# A minibinder against a MazG catalytic core domain

The target was the putative catalytic core domain of a MazG NTP pyrophosphohydrolase from Mycolicibacterium, and the binder was a helical protein of 74 residues.

Target sequence: MSIQPTPAHHAYQSGRDAAAGNLDALAIDVGTHLDRLGVDRCDWVRVGKVAEEGGEVVGALIKRTQGRATTADLEDELGDVILAALGAIDQLGLQPSELVARRWAEVSKRTPSSLTKTVAAQHEQNLGTDLGHTSNAKRWTVLTNED

Starting design: MEMRERFEAILASGITDNQEMADTLQGLMYSIAASRNRSPGDPELRAELREVMMEAKEVHRHYVLKAVADEAAR

Predicted complex (target, then binder):
Amino acid sequence: MSIQPTPAHHAYQSGRDAAAGNLDALAIDVGTHLDRLGVDRCDWVRVGKVAEEGGEVVGALIKRTQGRATTADLEDELGDVILAALGAIDQLGLQPSELVARRWAEVSKRTPSSLTKTVAAQHEQNLGTDLGHTSNAKRWTVLTNED
Amino acid sequence: MEMRERFEAILASGITDNQEMADTLQGLMYSIAASRNRSPGDPELRAELREVMMEAKEVHRHYVLKAVADEAAR
Repeated sequence: MSIQPTPAHHAYQSGRDAAAGNLDALAIDVGTHLDRLGVDRCDWVRVGKVAEEGGEVVGALIKRTQGRATTADLEDELGDVILAALGAIDQLGLQPSELVARRWAEVSKRTPSSLTKTVAAQHEQNLGTDLGHTSNAKRWTVLTNED
Repeated sequence: MEMRERFEAILASGITDNQEMADTLQGLMYSIAASRNRSPGDPELRAELREVMMEAKEVHRHYVLKAVADEAAR
């Protein structure tokens, strides 16, 4: 069959390229903004910001649960985590589109049947051992109603 | 167009305004990132693009800071 691109193929590829380009351009813009502000070009400062903003997300969740913050406050902190991550990736000389695509390719390989077989095997093993104390495995056993 | 040649041309451009130079370099950086995204199967090109990007970022930062100093002097 023809290898000529179709109009639909071109539109799909252009959309993927634009989404990747927007992410990489935003990381460049965040890094530029940090430079303009005089923020040290230091891994501890720019990469460490990710953990700080992650803590602010948890803080926003706690406050919202207590009635002391809104969902809008949580949304702001989530945005700040993304911007901090882009600034960190820029600081390390990486492209966020490439980094995220590589991580997504790995994360998305996890299939339900593979996870189900692993949980079932671990469950049978745990009946005779103390291995059932792993917290992540317990979340999967809830789905099977075997605990 | 080869991105190293564009980088060299920008450096030789005679642009005297620091903000204009920073903006021009930033446009090149966008183009380099876009070119890397379109070249997943060409490791030699991707390595060259990464090197030019790192050099462009160093020069870009220099002009960004100079542009900030110019703004402060106004």

All structures and binding effects described here came from computation, and none was measured.

The starting design met the target with its second and third helices. Helix 2 laid Gln26, Met29 and Tyr30 around target Ile28 and reached toward target Asp24 and Gln95. Helix 3 ran past target Thr32, Asp35 and Arg36 and formed salt bridges with target Arg36, Arg41, Asp90 and Glu98. Each variant was made from the baseline, meaning the best design so far, and compared with it. Mutations always refer to the binder.

## The charged patches at target Arg41 and Asp24

With p.Glu58Lys, the binder was predicted to bind the target about as tightly as before. Glu58, on helix 3, had formed a salt bridge with target Arg41, whereas the lysine found no steady partner. Binder Asn37 also lost its hydrogen bond to target Gln95. That even a charge reversal was tolerated suggested the bridge contributed little, perhaps because water competes well for exposed charges. The baseline was unchanged.

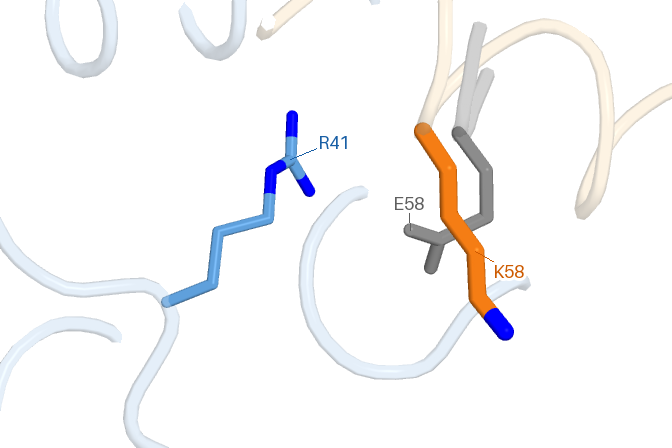
The p.Glu58Lys mutation beside target Arg41, with the old side chain in gray, the new one in orange and target residues in blue. Here and below, any dashes link polar atoms that lie close in one sampled model; some don't hold up in repeat predictions, and the text doesn't count them.

Between the baseline and the p.Asn37Arg variant, the better predicted binder was the variant. Asn37, on helix 2, had hydrogen-bonded to target Asp24, Gln95 and Ser97. Arginine gave up that network for a salt bridge with Asp24 and lay against target Ala20. A long, positive side chain probably suited this acidic spot better than a short, neutral amide. The variant became the baseline.

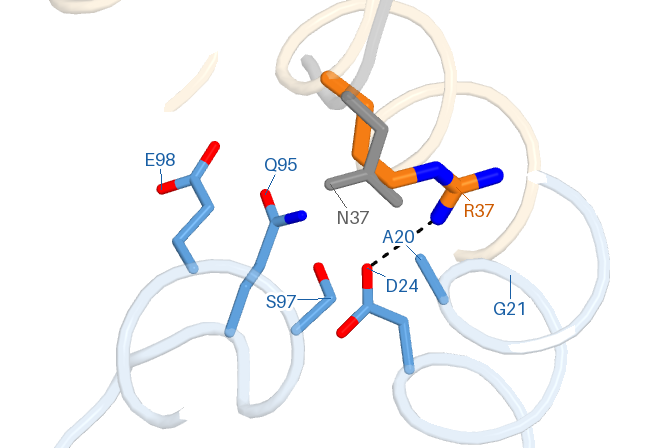
The p.Asn37Arg mutation among target Ala20, Gly21, Asp24, Gln95, Ser97 and Glu98.

## The stretch from target Thr32 to Arg36

Predicted affinity went up with p.Leu65Arg. Leu65, on helix 3, had only grazed target Asp35, while arginine reached the backbone of target Asp35 and Arg36 and hydrogen-bonded to both. Backbone carbonyls accept hydrogen bonds that leucine cannot donate, which may explain the gain. The mutation was carried forward alongside p.Asn37Arg.

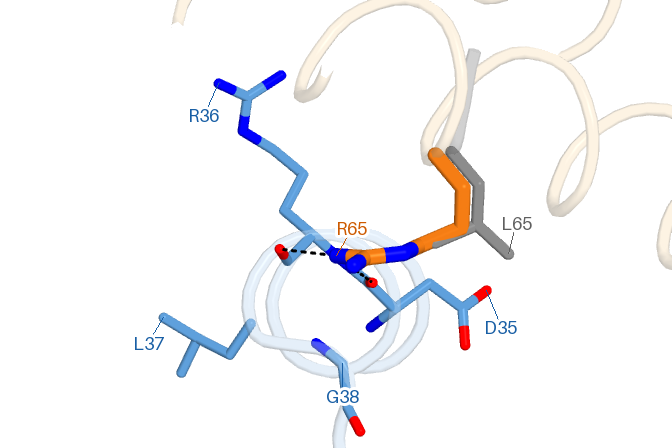
The p.Leu65Arg mutation beside target Asp35, Arg36, Leu37 and Gly38.

With p.Val68Gln, the binder was expected to hold the target less tightly. Val68, a turn further along helix 3, had rested against target Arg36. Glutamine kept that contact and added a hydrogen bond, so the contacts alone did not explain the loss. Possibly the new bond failed to repay the cost of ordering a flexible side chain and stripping away its water. Val68 stayed.

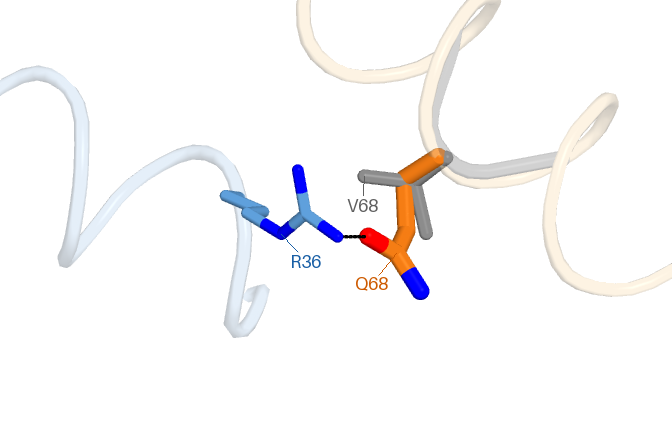
The p.Val68Gln mutation next to target Arg36.

Set against a variant carrying both p.Gln19Lys and p.Lys57Arg, the baseline was the better predicted binder. On helix 2, Gln19 had hydrogen-bonded to target Arg36, but lysine made no lasting contact. On helix 3, Arg57 preserved the salt bridge that Lys57 had made with target Asp90, yet lost the hydrogen bond to that residue's backbone and came close to the positive target Arg41. Either the missing bonds or charge repulsion could have been responsible, and the two mutations were not tested apart. Neither was kept.

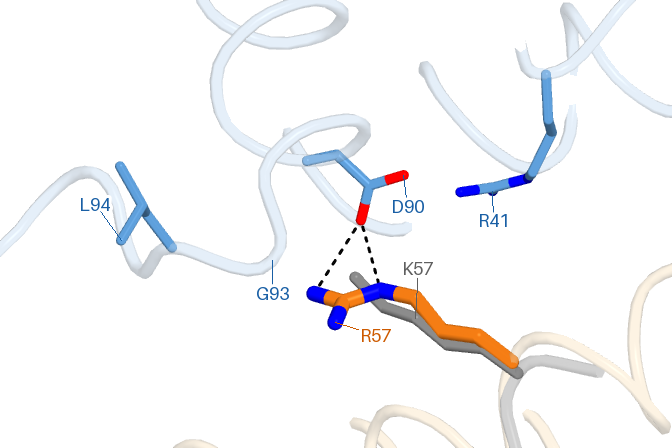
The p.Lys57Arg mutation among target Arg41, Asp90, Gly93 and Leu94.

Computed affinity rose for the variant combining p.His60Gln and p.Val64Leu, a turn apart on helix 3. His60 had leaned on target Thr32, and glutamine hydrogen-bonded to it instead. Val64 had touched target Asp35 and Arg36, whereas leucine spanned target Thr32 and Arg36. Threonine offers both a hydroxyl and a methyl group, so an amide paired with a larger hydrocarbon plausibly matched it well, though neither mutation could be credited alone.

Contacts shifted elsewhere too. Binder Gln26 left target Ile28 and gained a hydrogen bond to target Thr32, and the backbone of binder Lys57 bonded to target Arg41. Binder Arg36 exchanged its salt bridge with target Glu98 for a hydrogen bond to the backbone of target Gly93, while binder Arg65 lost its bond to target Asp35. Both mutations entered the baseline.

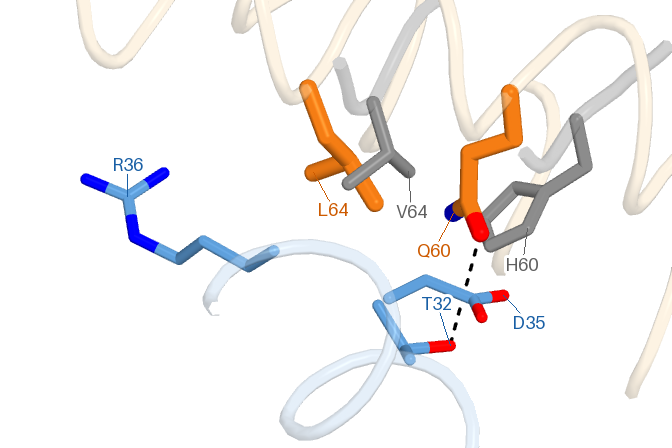
The p.His60Gln and p.Val64Leu mutations beside target Thr32, Asp35 and Arg36.

## Along binder helices 2 and 3

With p.Ser35Glu and p.Asp42Asn together, modelled binding was about as tight as before. Position 35 lay on helix 2 and position 42 in the following loop, and neither held a steady contact with the target before or after. Binder Arg50 gained a hydrogen bond to the backbone of target Gly93, without evident benefit. The pair was not adopted.

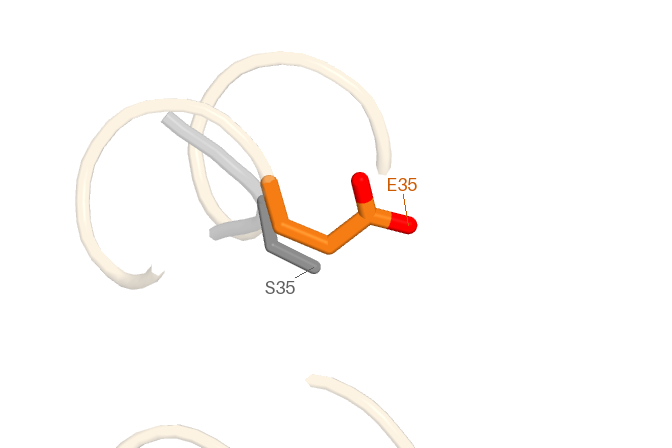
The p.Ser35Glu mutation, with no target residue near enough to be drawn.

Neither the baseline nor the p.Glu51Asp variant was clearly the better predicted binder. The mutation shortened an acidic side chain on helix 3, and neither form engaged the target, which probably explained the indifference. Binder Arg65 did settle against target Gly38, but the baseline kept Glu51.

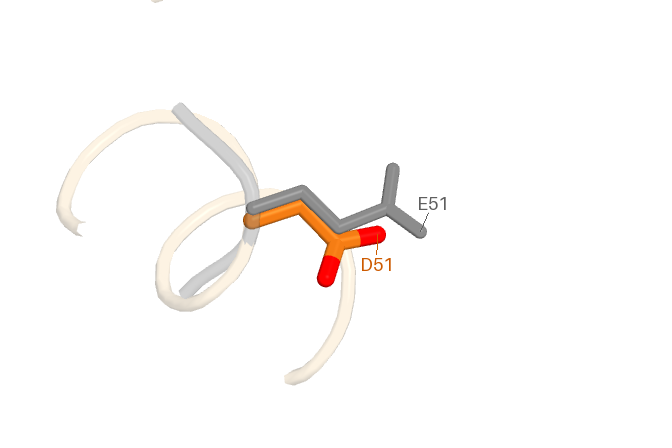
The p.Glu51Asp mutation, with no target residue close enough to appear.

Predicted affinity stayed about the same with p.Met54Gln. Neither methionine nor the more polar glutamine made a stable target contact from this helix 3 position. The salt bridge between binder Glu58 and target Arg41 disappeared, again suggesting that it was dispensable. Met54 was retained.

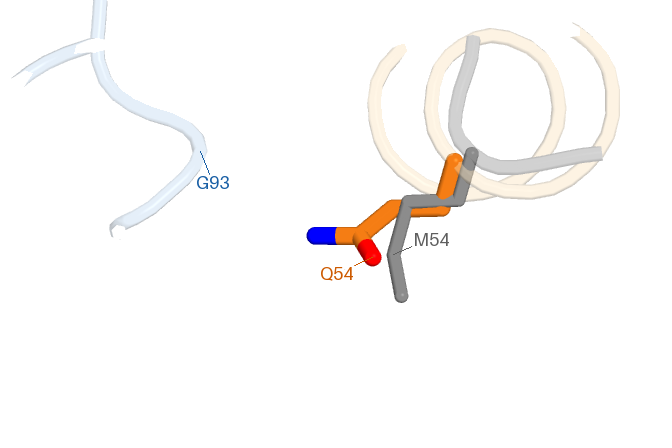
The p.Met54Gln mutation and target Gly93.

With p.Tyr30Pro, the binder was predicted to bind far less tightly. Tyr30, on helix 2, had covered target Ala25, Ile28 and Asp29 and hydrogen-bonded to Asp29. The variant could not be placed reliably on the target, so its contacts were unknown. Proline removes both the aromatic ring and the hydroxyl, and it also disrupts helices because its backbone nitrogen cannot donate a hydrogen bond. The loss could therefore have reflected missing contacts, a distorted helix or both. Tyr30 stayed.

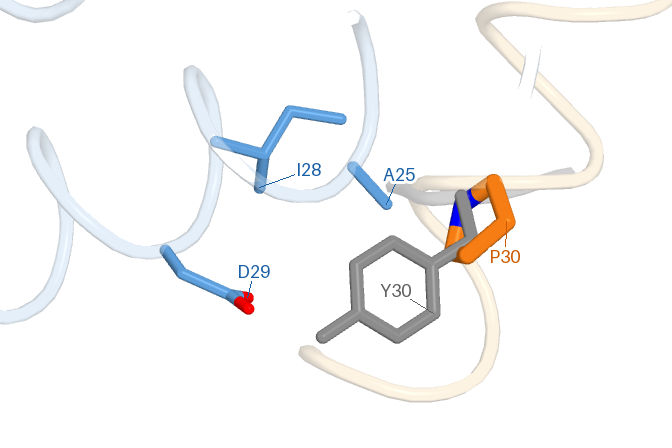
The p.Tyr30Pro variant laid onto the baseline's pose, beside target Ala25, Ile28 and Asp29.

The comparison of p.Ala72Arg with the baseline gave neither a predicted advantage. Ala72, near the end of helix 3, had no steady target contact, and even the much longer arginine found none. Its charge presumably remained in solvent, and the mutation was set aside.

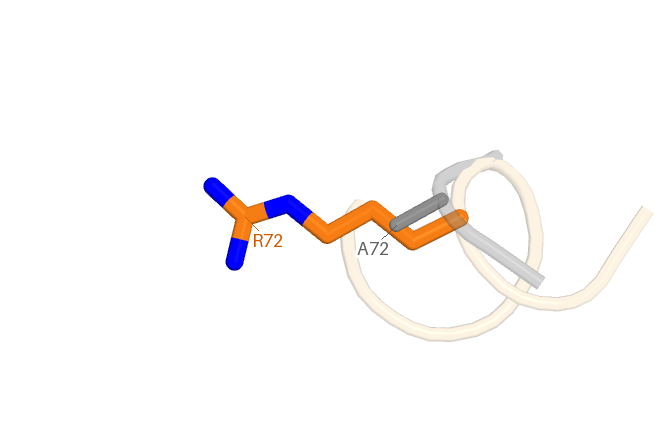
The p.Ala72Arg mutation, with no target residue within drawing range.

Expected affinity was essentially unchanged by p.Ala69Glu. This position, also late in helix 3, had no lasting contact with the target as either alanine or glutamate. The end of the helix thus seemed to tolerate an added charge of either sign where it had no partner. The baseline stood.

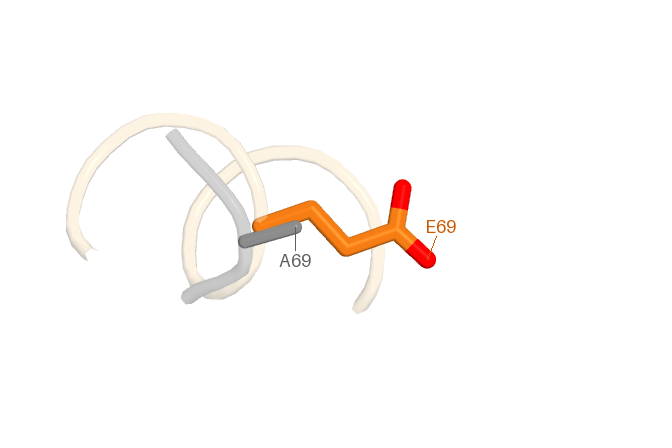
The p.Ala69Glu mutation, with no target residue near enough to show.

## Facing target Ile28, Thr32 and the Gly93 loop

With p.Met29Tyr, modelled binding was far weaker. Met29, on helix 2, had nestled against target Ile28, but the tyrosine variant yielded no trustworthy arrangement of the complex. Methionine is slender and can bend around a branched neighbor, whereas tyrosine brings a broad, rigid ring with a polar tip. Crowding was therefore a plausible cause, although no contacts were available to confirm it. Met29 was kept.

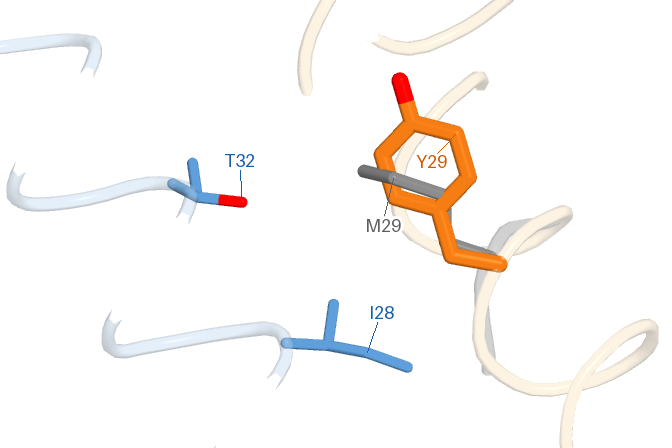
The p.Met29Tyr mutation near target Ile28 and Thr32.

Of the baseline and the p.Arg36Met variant, the baseline was predicted to bind better. Binder Arg36, on helix 2, had lain along target Gln95 and hydrogen-bonded to the backbone of target Gly93. Methionine preserved the contact with Gln95 but had no donor for that bond. A long nonpolar chain was apparently not enough, and the arginine's charged tip seemed to matter at this loop. The arginine remained.

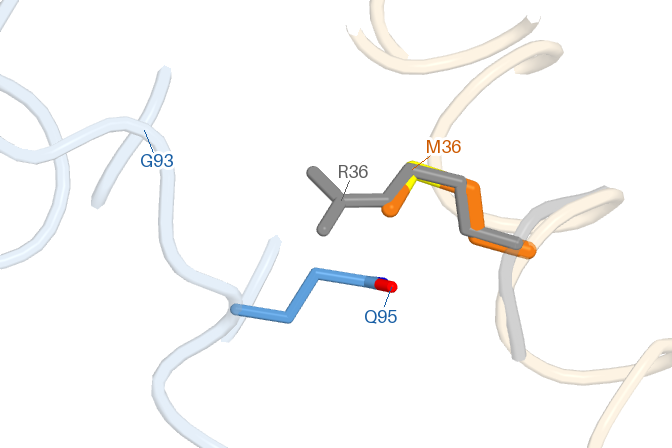
The p.Arg36Met mutation beside target Gly93 and Gln95.

Computed affinity fell with p.Leu64Met. Leu64, on helix 3, had sat against target Thr32 and Arg36, and methionine touched these as well as target Asp35. The wider reach did not account for a loss. One possibility was that branched leucine fitted more snugly and gave up less freedom on binding than flexible methionine. The baseline kept Leu64.

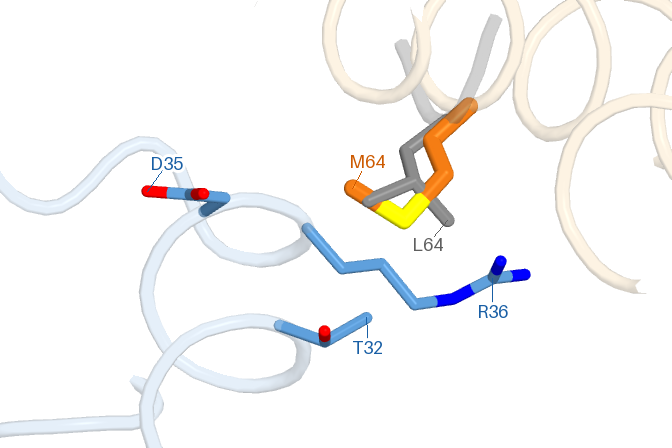
The p.Leu64Met mutation beside target Thr32, Asp35 and Arg36.

With p.Met3Asn and p.Arg50Lys together, the binder was expected to bind about as tightly as the baseline. Position 3, on helix 1, had no steady target contact in either form. On helix 3, Arg50 had hydrogen-bonded to the backbone of target Leu92, whereas lysine rested against target Gly93. Either long, basic residue seemed acceptable there, although opposing effects of the two mutations could not be excluded. Neither was carried forward.

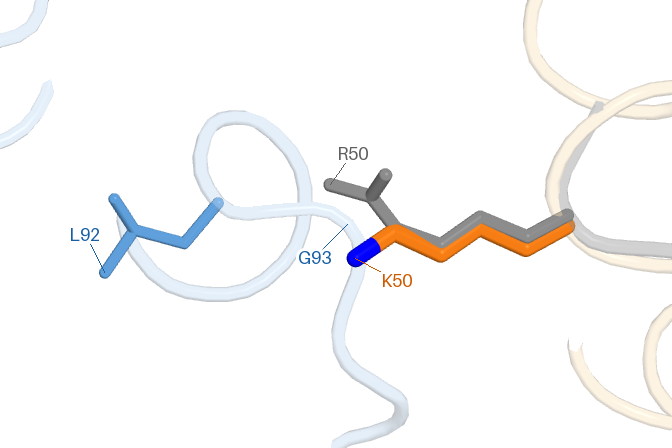
The p.Arg50Lys mutation near target Leu92 and Gly93.

Between the baseline and the p.Ile32Val variant, the prediction showed no clear preference. Ile32, on helix 2, had only brushed target Gln95, and the shorter valine made no steady contact. Binder Arg37 meanwhile regained its contact with target Ala20. Such glancing contacts probably counted for little, and Ile32 stayed.

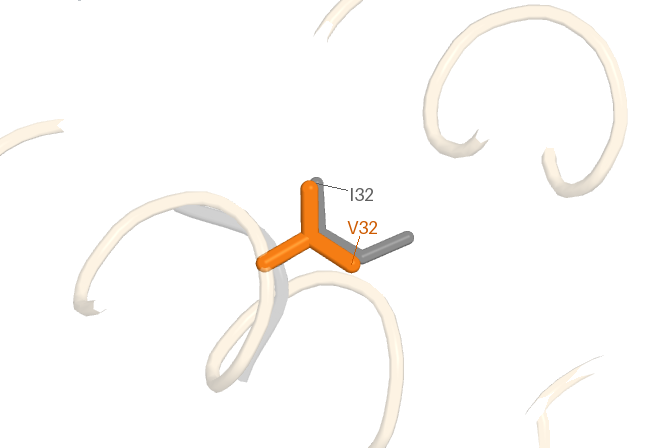
The p.Ile32Val mutation, with no target residue close enough to be drawn.

## The interface as a whole

The best design overall carried p.Asn37Arg, p.His60Gln, p.Val64Leu and p.Leu65Arg. It was predicted to bind far better than the starting design, and its interface was modelled with confidence.

Final design: MEMRERFEAILASGITDNQEMADTLQGLMYSIAASRRRSPGDPELRAELREVMMEAKEVQRHYLRKAVADEAAR

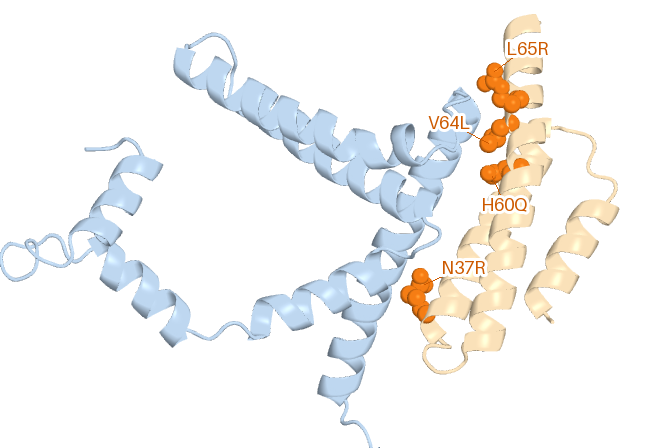
The whole final complex, with the target in pale blue, the binder in pale orange and the side chains that differ from the start as orange spheres.

On binder helix 2, the predictions favored a flexible hydrophobic side chain, Met29, against target Ile28, with the ring and hydroxyl of Tyr30 over target Ala25, Ile28 and Asp29. Further along, they favored arginine at binder position 37 to pair with target Asp24, and at binder position 36 to reach the backbone of target Gly93.

On helix 3, they favored the amide of binder Gln60 together with the branched hydrocarbon of Leu64 around target Thr32, and the small, nonpolar binder Val68 against target Arg36. Arginine was preferred to leucine at binder position 65, although it held no steady contact in the final model. Binder Gln19 and Lys57, facing target Arg36 and Asp90, were better left in place than replaced together.

The changes to avoid, on these predictions, were proline at binder position 30, a bulky ring at 29, methionine at 36 or 64, and glutamine at 68. Little was gained by altering positions that did not reach the target, and an extra contact was no guarantee of tighter predicted binding. What the predictions favored was a close match of shape and chemistry along the target helix from Asp24 to Arg36, supported by a hydrogen bond to the target's Gly93 loop.